# Walking Through a Nanobody Interface on a Bacterial Nitrile Reductase

The target is NADPH-dependent 7-cyano-7-deazaguanine reductase from bacteria, an enzyme that converts a nitrile to an amine on the way to the modified tRNA base queuosine. The sequence used here may be one domain of it.

Target sequence: MTEKFRQLGSGETKYEYQVNPELLETFTNPYPDRPYKVTFTTQEVTSLCPITGQPDFYRITIRYIPARHCLESKSLKLYLFSFRQSGMFAETMANRILDDLVQVCGPRWMQVESVMNPRGGIGLTVVVEHGVDDLV

The binder is a nanobody, a single antibody domain that usually grips its target through three loops, CDR1, CDR2 and CDR3. Residues in both chains are numbered sequentially from the first one shown.

Starting binder sequence: QVQLQESGGGLVQAGGSLRLSCAASGSSFPIELGTWYRQAPGKQREWVATMFTLRPDMYASSVEGRFTLSRDNAKNTVYLQMNSLKPEDTAVYYCNLIIDEEFYWGQGTQVTVSS

The predicted pose of the binder on its target:
């Protein structure tokens, strides 16, 4: 648990709002000999539309098969929340997340699915993948 | 079926207050995220405020300090308290809720602020 987490109830807690992959932490995969999938989902990721400056809201689902390292979930949430002030297209954000997570944990396979909450009636879903899903 | 009921709109003088409500019925699942939008005649729908579970609520700069989100989990309802209202706040206000990973929209409630 980070110190930022302990400050959530203050109403004056400062969150990091520049994309920062150095927030990401991993731990050693306790079952390296058995392939398995891990899924992380959050509804609370935001970024800014680069055209309008209004926030966009996303459900981000990350699915992966760990190799040597697993993503630590609290740091993953903080990393995802760091996008808040970034002006990005949905496509750019999903690919950036995939690249940063692959870099830190080196999974056998990873998928990032981003479902944008419609603000003007347009639905957008972006799915990006790395590696090979041997468990299909 | 999940249905949203928006209420609390109306006519108010500048400087006044209104409290909008958005109640979800037909689901036992909690509200995961609640967002208010507004649309003035002839303008695009604009974001007003978003209530989160895991992080601080967000407000548009035009309403920050004047509008406050809250919720009543027993009634599955989100509220928007609107204080120090200005004629520029005149719009139809729409509630958008995420419940069980699905998006639901209210019908809209009219807020009119007279000068």
């Amino acid at each position: 648990m980070t110190e930022k987490f302990r400050q959530l109830g203050s109403g004056e807690t400062k969150y990091e709002y520049q994309v920062n992959p150095e927030l990401l932490e991993t731990f050693t995969n306790p079952y390296p000999d058995r392939p398995y999938k891990v899924t992380f989902t959050t509804q609370e990721v935001t970024s800014l539309c680069p055209i309008t400056g209004q926030p966009d809201f996303y459900r981000i689902t990350i699915r992966y098969i760990p190799a040597r390292h697993c993503l630590e979930s609290k740091s993953l949430k903080l990393y995802l929340f760091s996008f808040r002030q970034s002006g990005m297209f949905a496509e750019t954000m999903a690919n950036r997340i995939l690249d940063d997570l692959v870099q830190v944990c080196g999974p056998r396979w990873m998928q990032v699915e981003s479902v944008m909450n419609p603000r003007g009636g347009i639905g957008l879903t972006v799915v990006v993948e790395h590696g090979v899903d041997d468990l299909v | 079926q999940v249905q949203l009921q928006e209420s609390g709109g109306g006519l108010v003088q500048a400087g006044g207050s209104l409290r909008l409500s958005c109640a979800a019925s037909g689901s036992s699942f909690p509200i995961e995220l609640g967002t208010w939008y507004r649309q003035a005649p002839g303008k695009q729908r604009e974001w007003v405020a978003t209530m989160f579970t895991l992080r601080p609520d967000m407000y548009a700069s035009s309403v920050e300090g004047r509008f406050t989100l809250s919720r009543d989990n027993a009634k599955n309802t989100v509220y928007l308290q609107m204080n120090s209202l200005k004629p520029e706040d005149t719009a139809v206000y729409y509630c958008n809720l995420i419940i069980d990973e699905e998006f639901y929209w209210g019908q809209g409630t009219q807020v009119t602020v007279s000068s």

The site on the target is mixed in character. Its strands supply T46, Q54, P55, F57, R59 and M116, its helices K77, F81 and R84, and its loops Y15, Q43, E44, N117, P118 and R119. Greasy and aromatic patches around F57 and F81 therefore sit among charged residues, most of them positive, with E44 as the acidic exception.

In the starting design, the binder's CDR2 covered E44, F57 and F81, while its CDR3 reached R59, N117 and P118. Framework residues Y37 and W47 added contacts to R119 and to Q54, P55 and F57. The structures and the changes in binding described below were all computed; none was measured in a laboratory.

Each design altered two binder residues of the current lead, which at first was the starting design.

## 1. L54V and R55K

The first design changed two neighbours in the binder's CDR2, L54V and R55K. The variant was predicted to be far less able to bind the target, so the starting design stayed the current lead. L54 had packed against the target's E44 and bonded to it through its backbone. R55 did more: its side chain hydrogen-bonded to T46 and to the backbone of E44, and it packed on F81, though it also sat near the like-charged R84. The model gave no reliable placement for the variant, so its new contacts are unknown. Perhaps lysine was a poor exchange because it kept the positive charge near R84 while offering less hydrogen bonding than arginine.

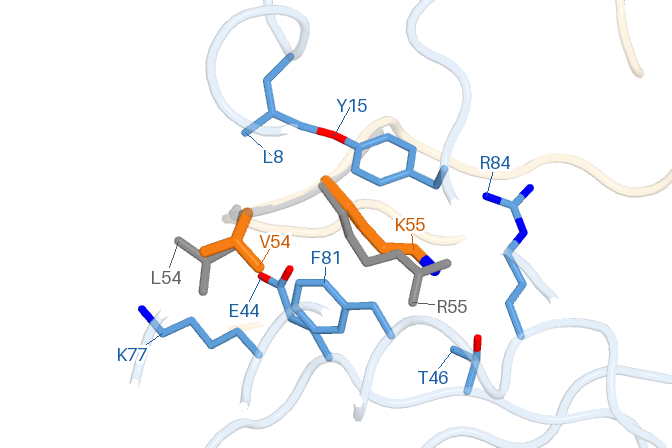
Close-up of L54V and R55K, laid onto the earlier design's pose, with the old side chains gray, the new ones orange and target residues including Y15, E44, T46, F81 and R84 blue. Only one of the repeated predictions is pictured each time, with dashes for its possible hydrogen bonds; a bond that most other predictions lack is treated as absent in the text.

## 2. T50Y and L54Y

This design put tyrosine at two CDR2 positions, T50Y and L54Y. Together they were expected to be a large setback for binding, and the current lead did not change. T50 is a small residue that rested against the target's F57, while L54 lay against E44. Once again the variant could not be placed with confidence. Tyrosine is much bulkier than threonine, so crowding near F57 is a plausible cause, but the two changes were never separated.

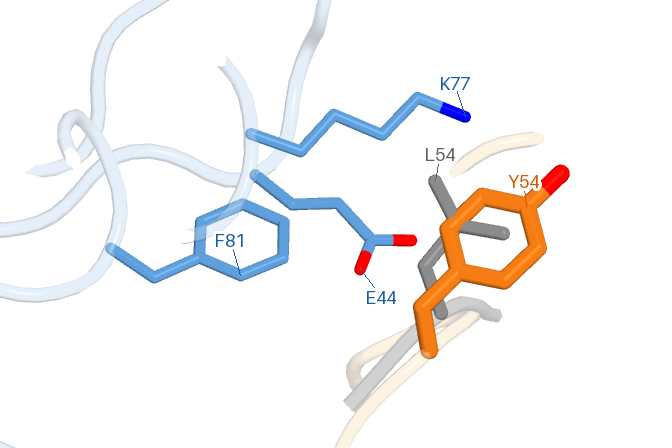
Close-up of L54Y, laid onto the earlier design's pose, with target residues E44, K77 and F81.

## 3. T50K and N96Q

Here one change fell in CDR2, T50K, and one in CDR3, N96Q. Should the binder carry both, its affinity for the target was predicted to fall sharply, and the current lead was kept. T50 had packed on F57, and N96 had hydrogen-bonded to the target's N117. Neither contact could be traced in the variant, whose pose was uncertain. Lysine would bring a charge up to an aromatic ring in place of a small neutral group, which may have been costly. Glutamine keeps asparagine's amide on a longer side chain, so its share of the loss is harder to judge.

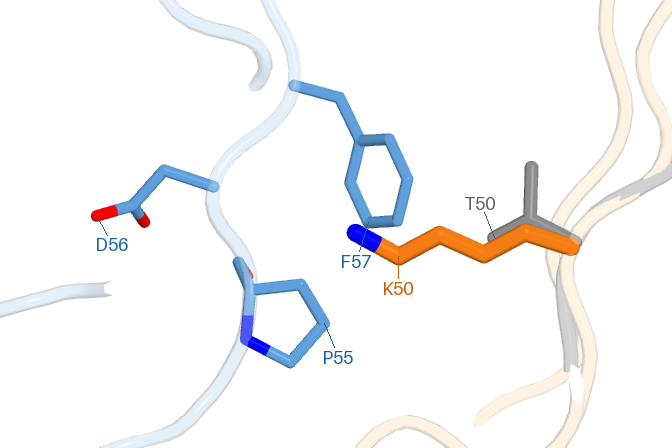
Close-up of T50K, laid onto the earlier design's pose, with target residues P55, D56 and F57.

## 4. L54N and P56D

Two CDR2 residues became smaller or more polar in this design, L54N and P56D. The variant was modelled as much less able to bind the target, leaving the current lead in place. L54 had packed on E44, and P56 had packed on the target's Y15. The prediction did not settle on a binding pose for the pair. A likely factor is that both changes replaced nonpolar surface with polar groups, giving up some of the packing.

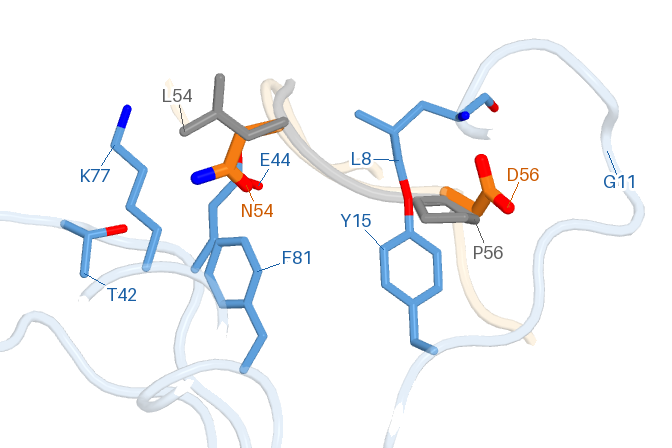
Close-up of L54N and P56D, laid onto the earlier design's pose, with target residues including Y15, E44, K77 and F81.

## 5. P56W and E101D

This design paired P56W in CDR2 with E101D in CDR3. Introduced into this binder, the pair was predicted to be a large setback, and the current lead stood. P56 had made a compact contact with Y15. E101 had packed on the target's R59, an oppositely charged partner, and had also bonded to it through its backbone. No dependable pose emerged for the variant. Aspartate keeps the negative charge but is shorter than glutamate, so it may have reached R59 less well; the much larger tryptophan could equally have been to blame.

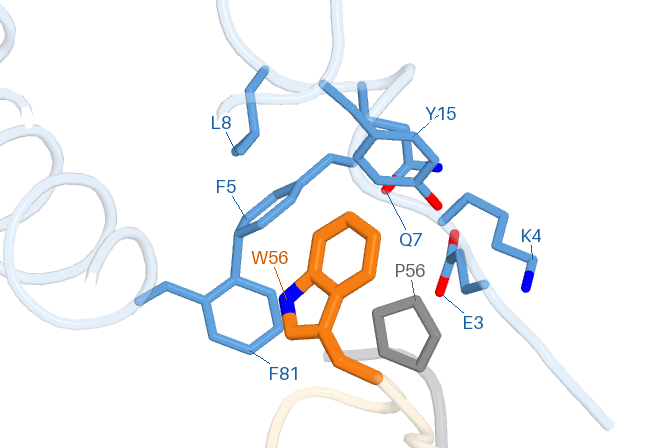
Close-up of P56W, with target residues including F5, L8, Y15 and F81.

## 6. F52Y and F103G

Both changes here touched phenylalanines, F52Y in CDR2 and F103G in CDR3. Should the binder carry them, its affinity was expected to drop steeply, so the current lead held. F52 had packed on the target's E44, T46 and F57, and F103 had covered N117 and P118. The variant's position on the target was too uncertain to read. Glycine has no side chain to replace the phenylalanine ring over P118, which probably hurt. Tyrosine keeps the ring at position 52 and adds a hydroxyl, and its separate effect is unknown.

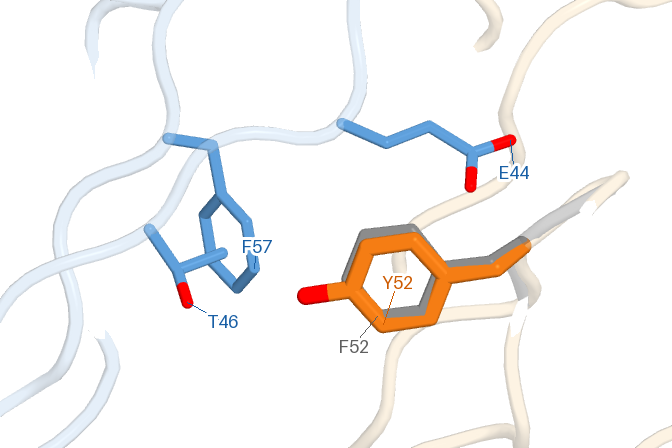
Close-up of F52Y, laid onto the earlier design's pose, with target residues E44, T46 and F57.

## 7. L54R and I98K

This design introduced two positive charges, L54R in CDR2 and I98K in CDR3. The variant was thought to leave the binder far less able to bind the target, and the current lead was unchanged. L54 had packed on the acidic E44, while I98 had made only slight contact with Q43 and N117. The model found no trustworthy pose. Since an arginine near E44 might have been expected to help, the earlier contacts do not explain the size of this loss.

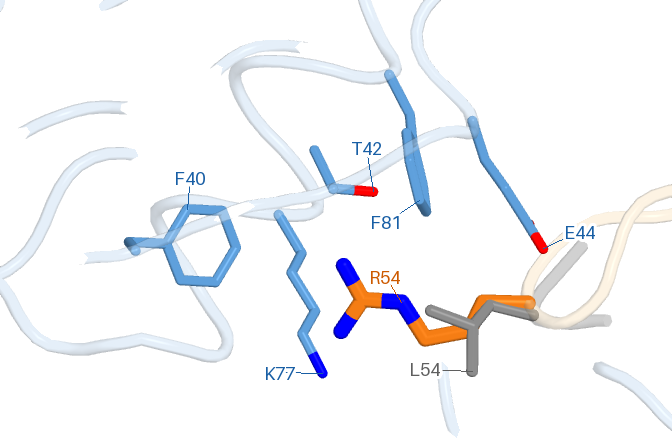
Close-up of L54R, laid onto the earlier design's pose, with target residues F40, T42, E44, K77 and F81.

## 8. F52K and T53K

Adjacent CDR2 residues both became lysine in this design, F52K and T53K. The pair was predicted to be a severe setback for binding, and the current lead remained. F52 had laid its ring against F57, T46 and E44, while T53 had held E44 through a backbone hydrogen bond. The altered loop could not be placed reliably. Swapping an aromatic side chain for a charged, flexible one probably cost the packing on F57.

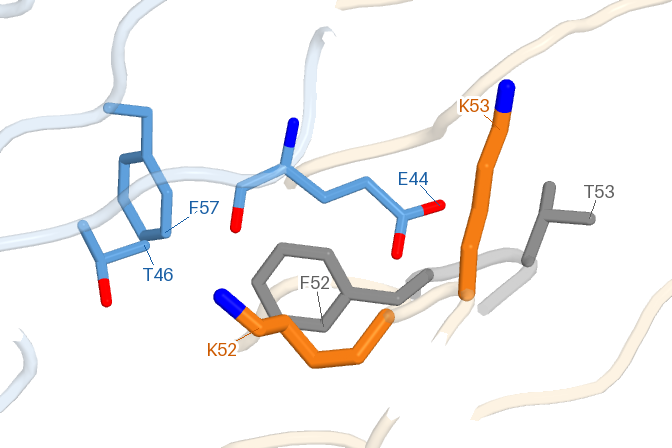
Close-up of F52K and T53K, laid onto the earlier design's pose, with target residues E44, T46 and F57.

## 9. T53H and F103Q

The next design joined T53H in CDR2 to F103Q in CDR3. Should the binder carry both, its affinity was predicted to fall by a large margin, so the current lead was retained. T53 had bonded to E44 through its backbone, and F103 had packed on N117 and P118. Neither could be followed into a confident new pose. Glutamine is polar and has no ring, which may make it a weaker partner for the nonpolar P118.

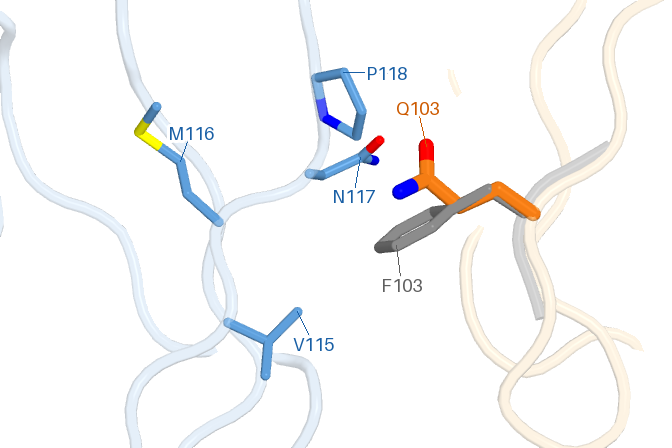
Close-up of F103Q, laid onto the earlier design's pose, with target residues V115, M116, N117 and P118.

## 10. T53Y and N96D

This design made the changes T53Y in CDR2 and N96D in CDR3. It was computed to be much less able to bind the target, and the current lead carried on. T53's recorded contact was a backbone bond to E44, and N96 had hydrogen-bonded to N117. The variant's contacts could not be established. Aspartate swaps a neutral amide for a negative charge, which might have disturbed the pairing with N117, though the bulkier tyrosine may also have contributed.

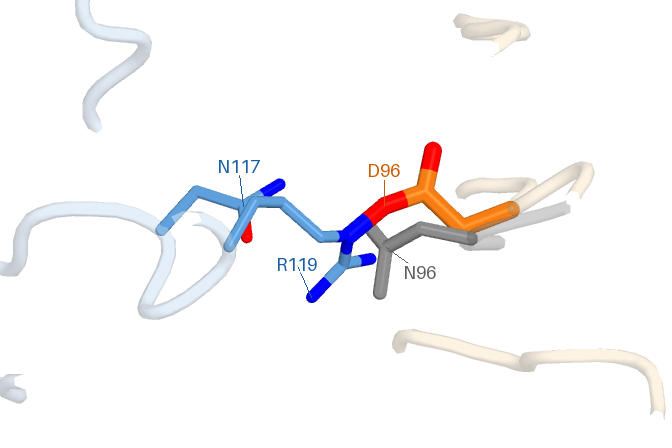
Close-up of N96D, with target residues N117 and R119.

## 11. L54M and I98E

Here L54M in CDR2 was combined with I98E in CDR3. Together they were expected to be a large setback for binding, and the current lead did not move. L54 had packed on E44, and I98 had only grazed Q43 and N117. No firm pose was obtained. Methionine is nonpolar like leucine, and I98 had little contact to lose, so the contacts leave this result unexplained.

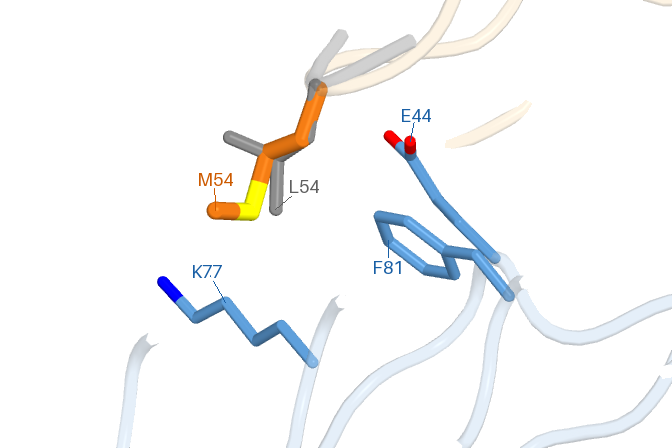
Close-up of L54M, laid onto the earlier design's pose, with target residues E44, K77 and F81.

## 12. R55L and Y59R

This design changed two CDR2 positions, R55L and Y59R. Should the binder carry both, its affinity for the target was predicted to rise, and the variant became the current lead. R55 had offered hydrogen bonds to E44 and T46 but lay near the like-charged R84. L55 gave up those bonds and packed on Y15, E44 and F81. Nearby, F52 now packed on R84 instead of T46, and P56 formed a backbone hydrogen bond to R84, while L54 lost its packing on E44. Removing a positive charge from beside R84 is a reasonable explanation. Residue 59 had no steady target contact before or after, so its part is unclear.

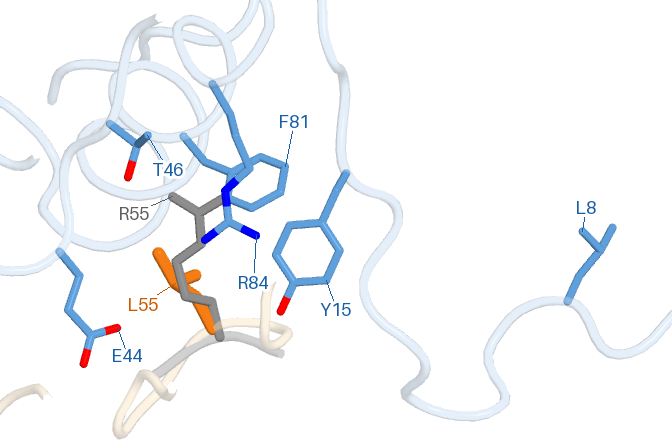
Close-up of R55L, with target residues L8, Y15, E44, T46, F81 and R84.

## 13. L54D and L55V

Working from that lead, this design made the changes L54D and L55V. The variant was thought to be better able to bind the target, and it took over as the current lead. L54 had bonded to E44 through its backbone. D54 kept that bond and added a backbone one to K77, despite sitting near the like-charged E44. V55 still packed on Y15, E44 and F81, as the larger leucine had. An aspartate's negative charge close to the positive K77 may have helped, although the two changes were not tested apart.

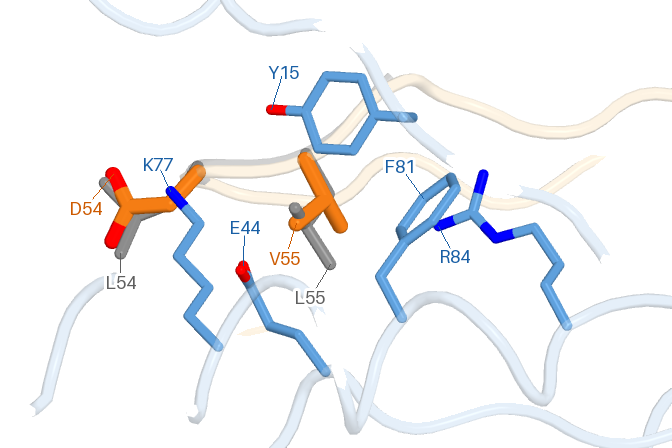
Close-up of L54D and L55V, with target residues Y15, E44, K77, F81 and R84.

## 14. T50K and D57E

This design brought T50K together with D57E, both in CDR2. The pair was predicted to be a large setback for binding, so the current lead was kept. T50 had packed on F57, and D57 had made only slight contact with R84. The model offered no confident pose to compare. As in the earlier design with T50K, a charged lysine facing F57 is the likelier problem, since D57E preserves the charge and had little contact at stake.

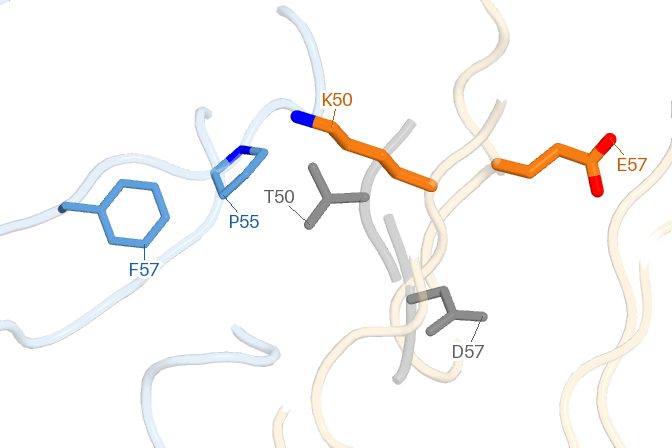
Close-up of T50K and D57E, with target residues P55 and F57.

## 15. D54E and P56E

Two glutamates entered CDR2 in this design, D54E and P56E. Should the binder carry them, its affinity was predicted to fall, though less drastically than in the designs that lost their pose, and the current lead stayed. E54 kept its backbone bond to E44 but lost the one to K77. E56 still packed on Y15 and F81, kept its backbone bond to R84 and gained a hydrogen bond to Y17. Elsewhere, R45 bonded to the backbone of R119, and V55 to E44 through its own backbone. The lost K77 contact may have mattered, but the gains leave the decline only partly explained.

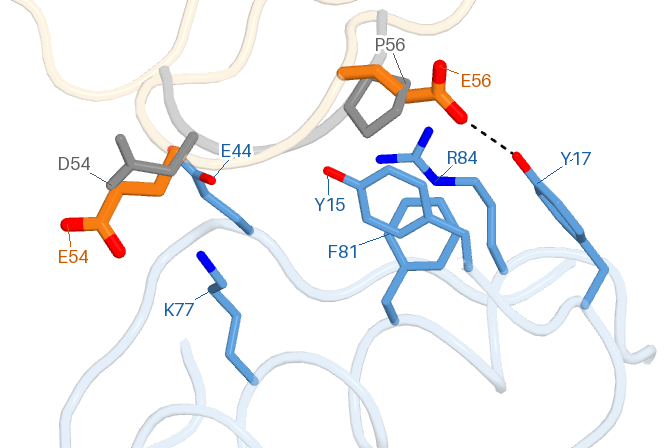
Close-up of D54E and P56E, with target residues Y15, Y17, E44, K77, F81 and R84.

## 16. T35V and R59Y

This design combined T35V in CDR1 with R59Y in CDR2, the second restoring the starting residue. The variant was predicted to be better able to bind the target, and it became the current lead. T35 had only brushed F57, whereas V35 packed on it, as L33 now did too. E32 also packed on Q43, and N96 hydrogen-bonded to N117, as it had in the starting design. A nonpolar valine probably suits the aromatic F57 better than threonine. Residue 59 again had no steady contact in either form.

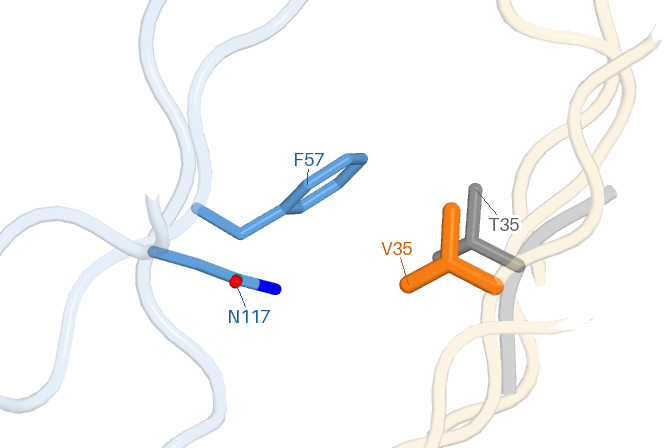
Close-up of T35V, with target residues F57 and N117.

## The best design

The last design described was the best overall, and it was predicted to bind far better than the starting one. It differs from the start by T35V, L54D and R55V.

Final binder sequence: QVQLQESGGGLVQAGGSLRLSCAASGSSFPIELGVWYRQAPGKQREWVATMFTDVPDMYASSVEGRFTLSRDNAKNTVYLQMNSLKPEDTAVYYCNLIIDEEFYWGQGTQVTVSS

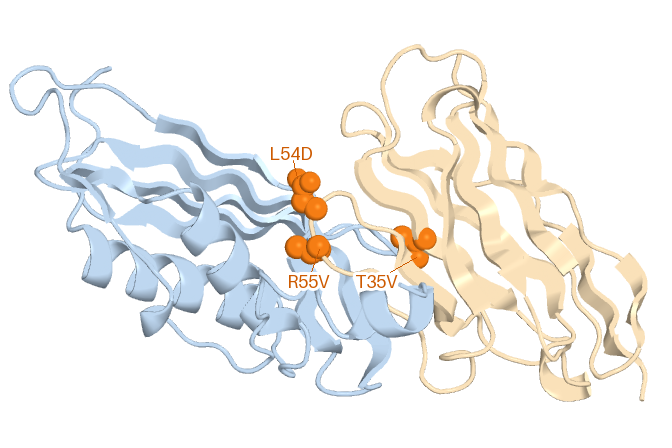
The whole final complex, with the target pale blue, the binder pale orange and the side chains that differ from the start shown as orange spheres.

## What this target wants from a binder

The predictions favor a nonpolar surface against the target's F57. In the binder, L33, V35, T50, F52 and W47 share that job. Position 35 gained packing as valine, position 50 seems to want a small neutral residue, and position 52 kept its phenylalanine. Tyrosine and lysine at 50 or 52 all came with large predicted losses, though always alongside a second change.

Around F81 and R84, position 55 favored an uncharged aliphatic side chain: leucine and then valine appeared in improved designs, while lysine did not. Next to it, aspartate at 54 was the only replacement to appear in an improved design, possibly because of K77. Glutamate there came with a loss, so negative charge alone may not be enough. Proline at 56 outlasted aspartate, tryptophan and glutamate, and threonine at 53 outlasted every substitute.

In CDR3, the predictions favor keeping N96 for N117, E101 for the positive R59, and an aromatic F103 over N117 and P118. Position 98 touches the target too lightly to teach much, although neither charge helped there.

The broadest caution concerns lysine. Every design that introduced one was predicted to bind far worse, which fits a site already rich in positive residues. Because changes came in pairs, these remain well-supported guesses about single positions, and only an experiment could show whether the final design binds.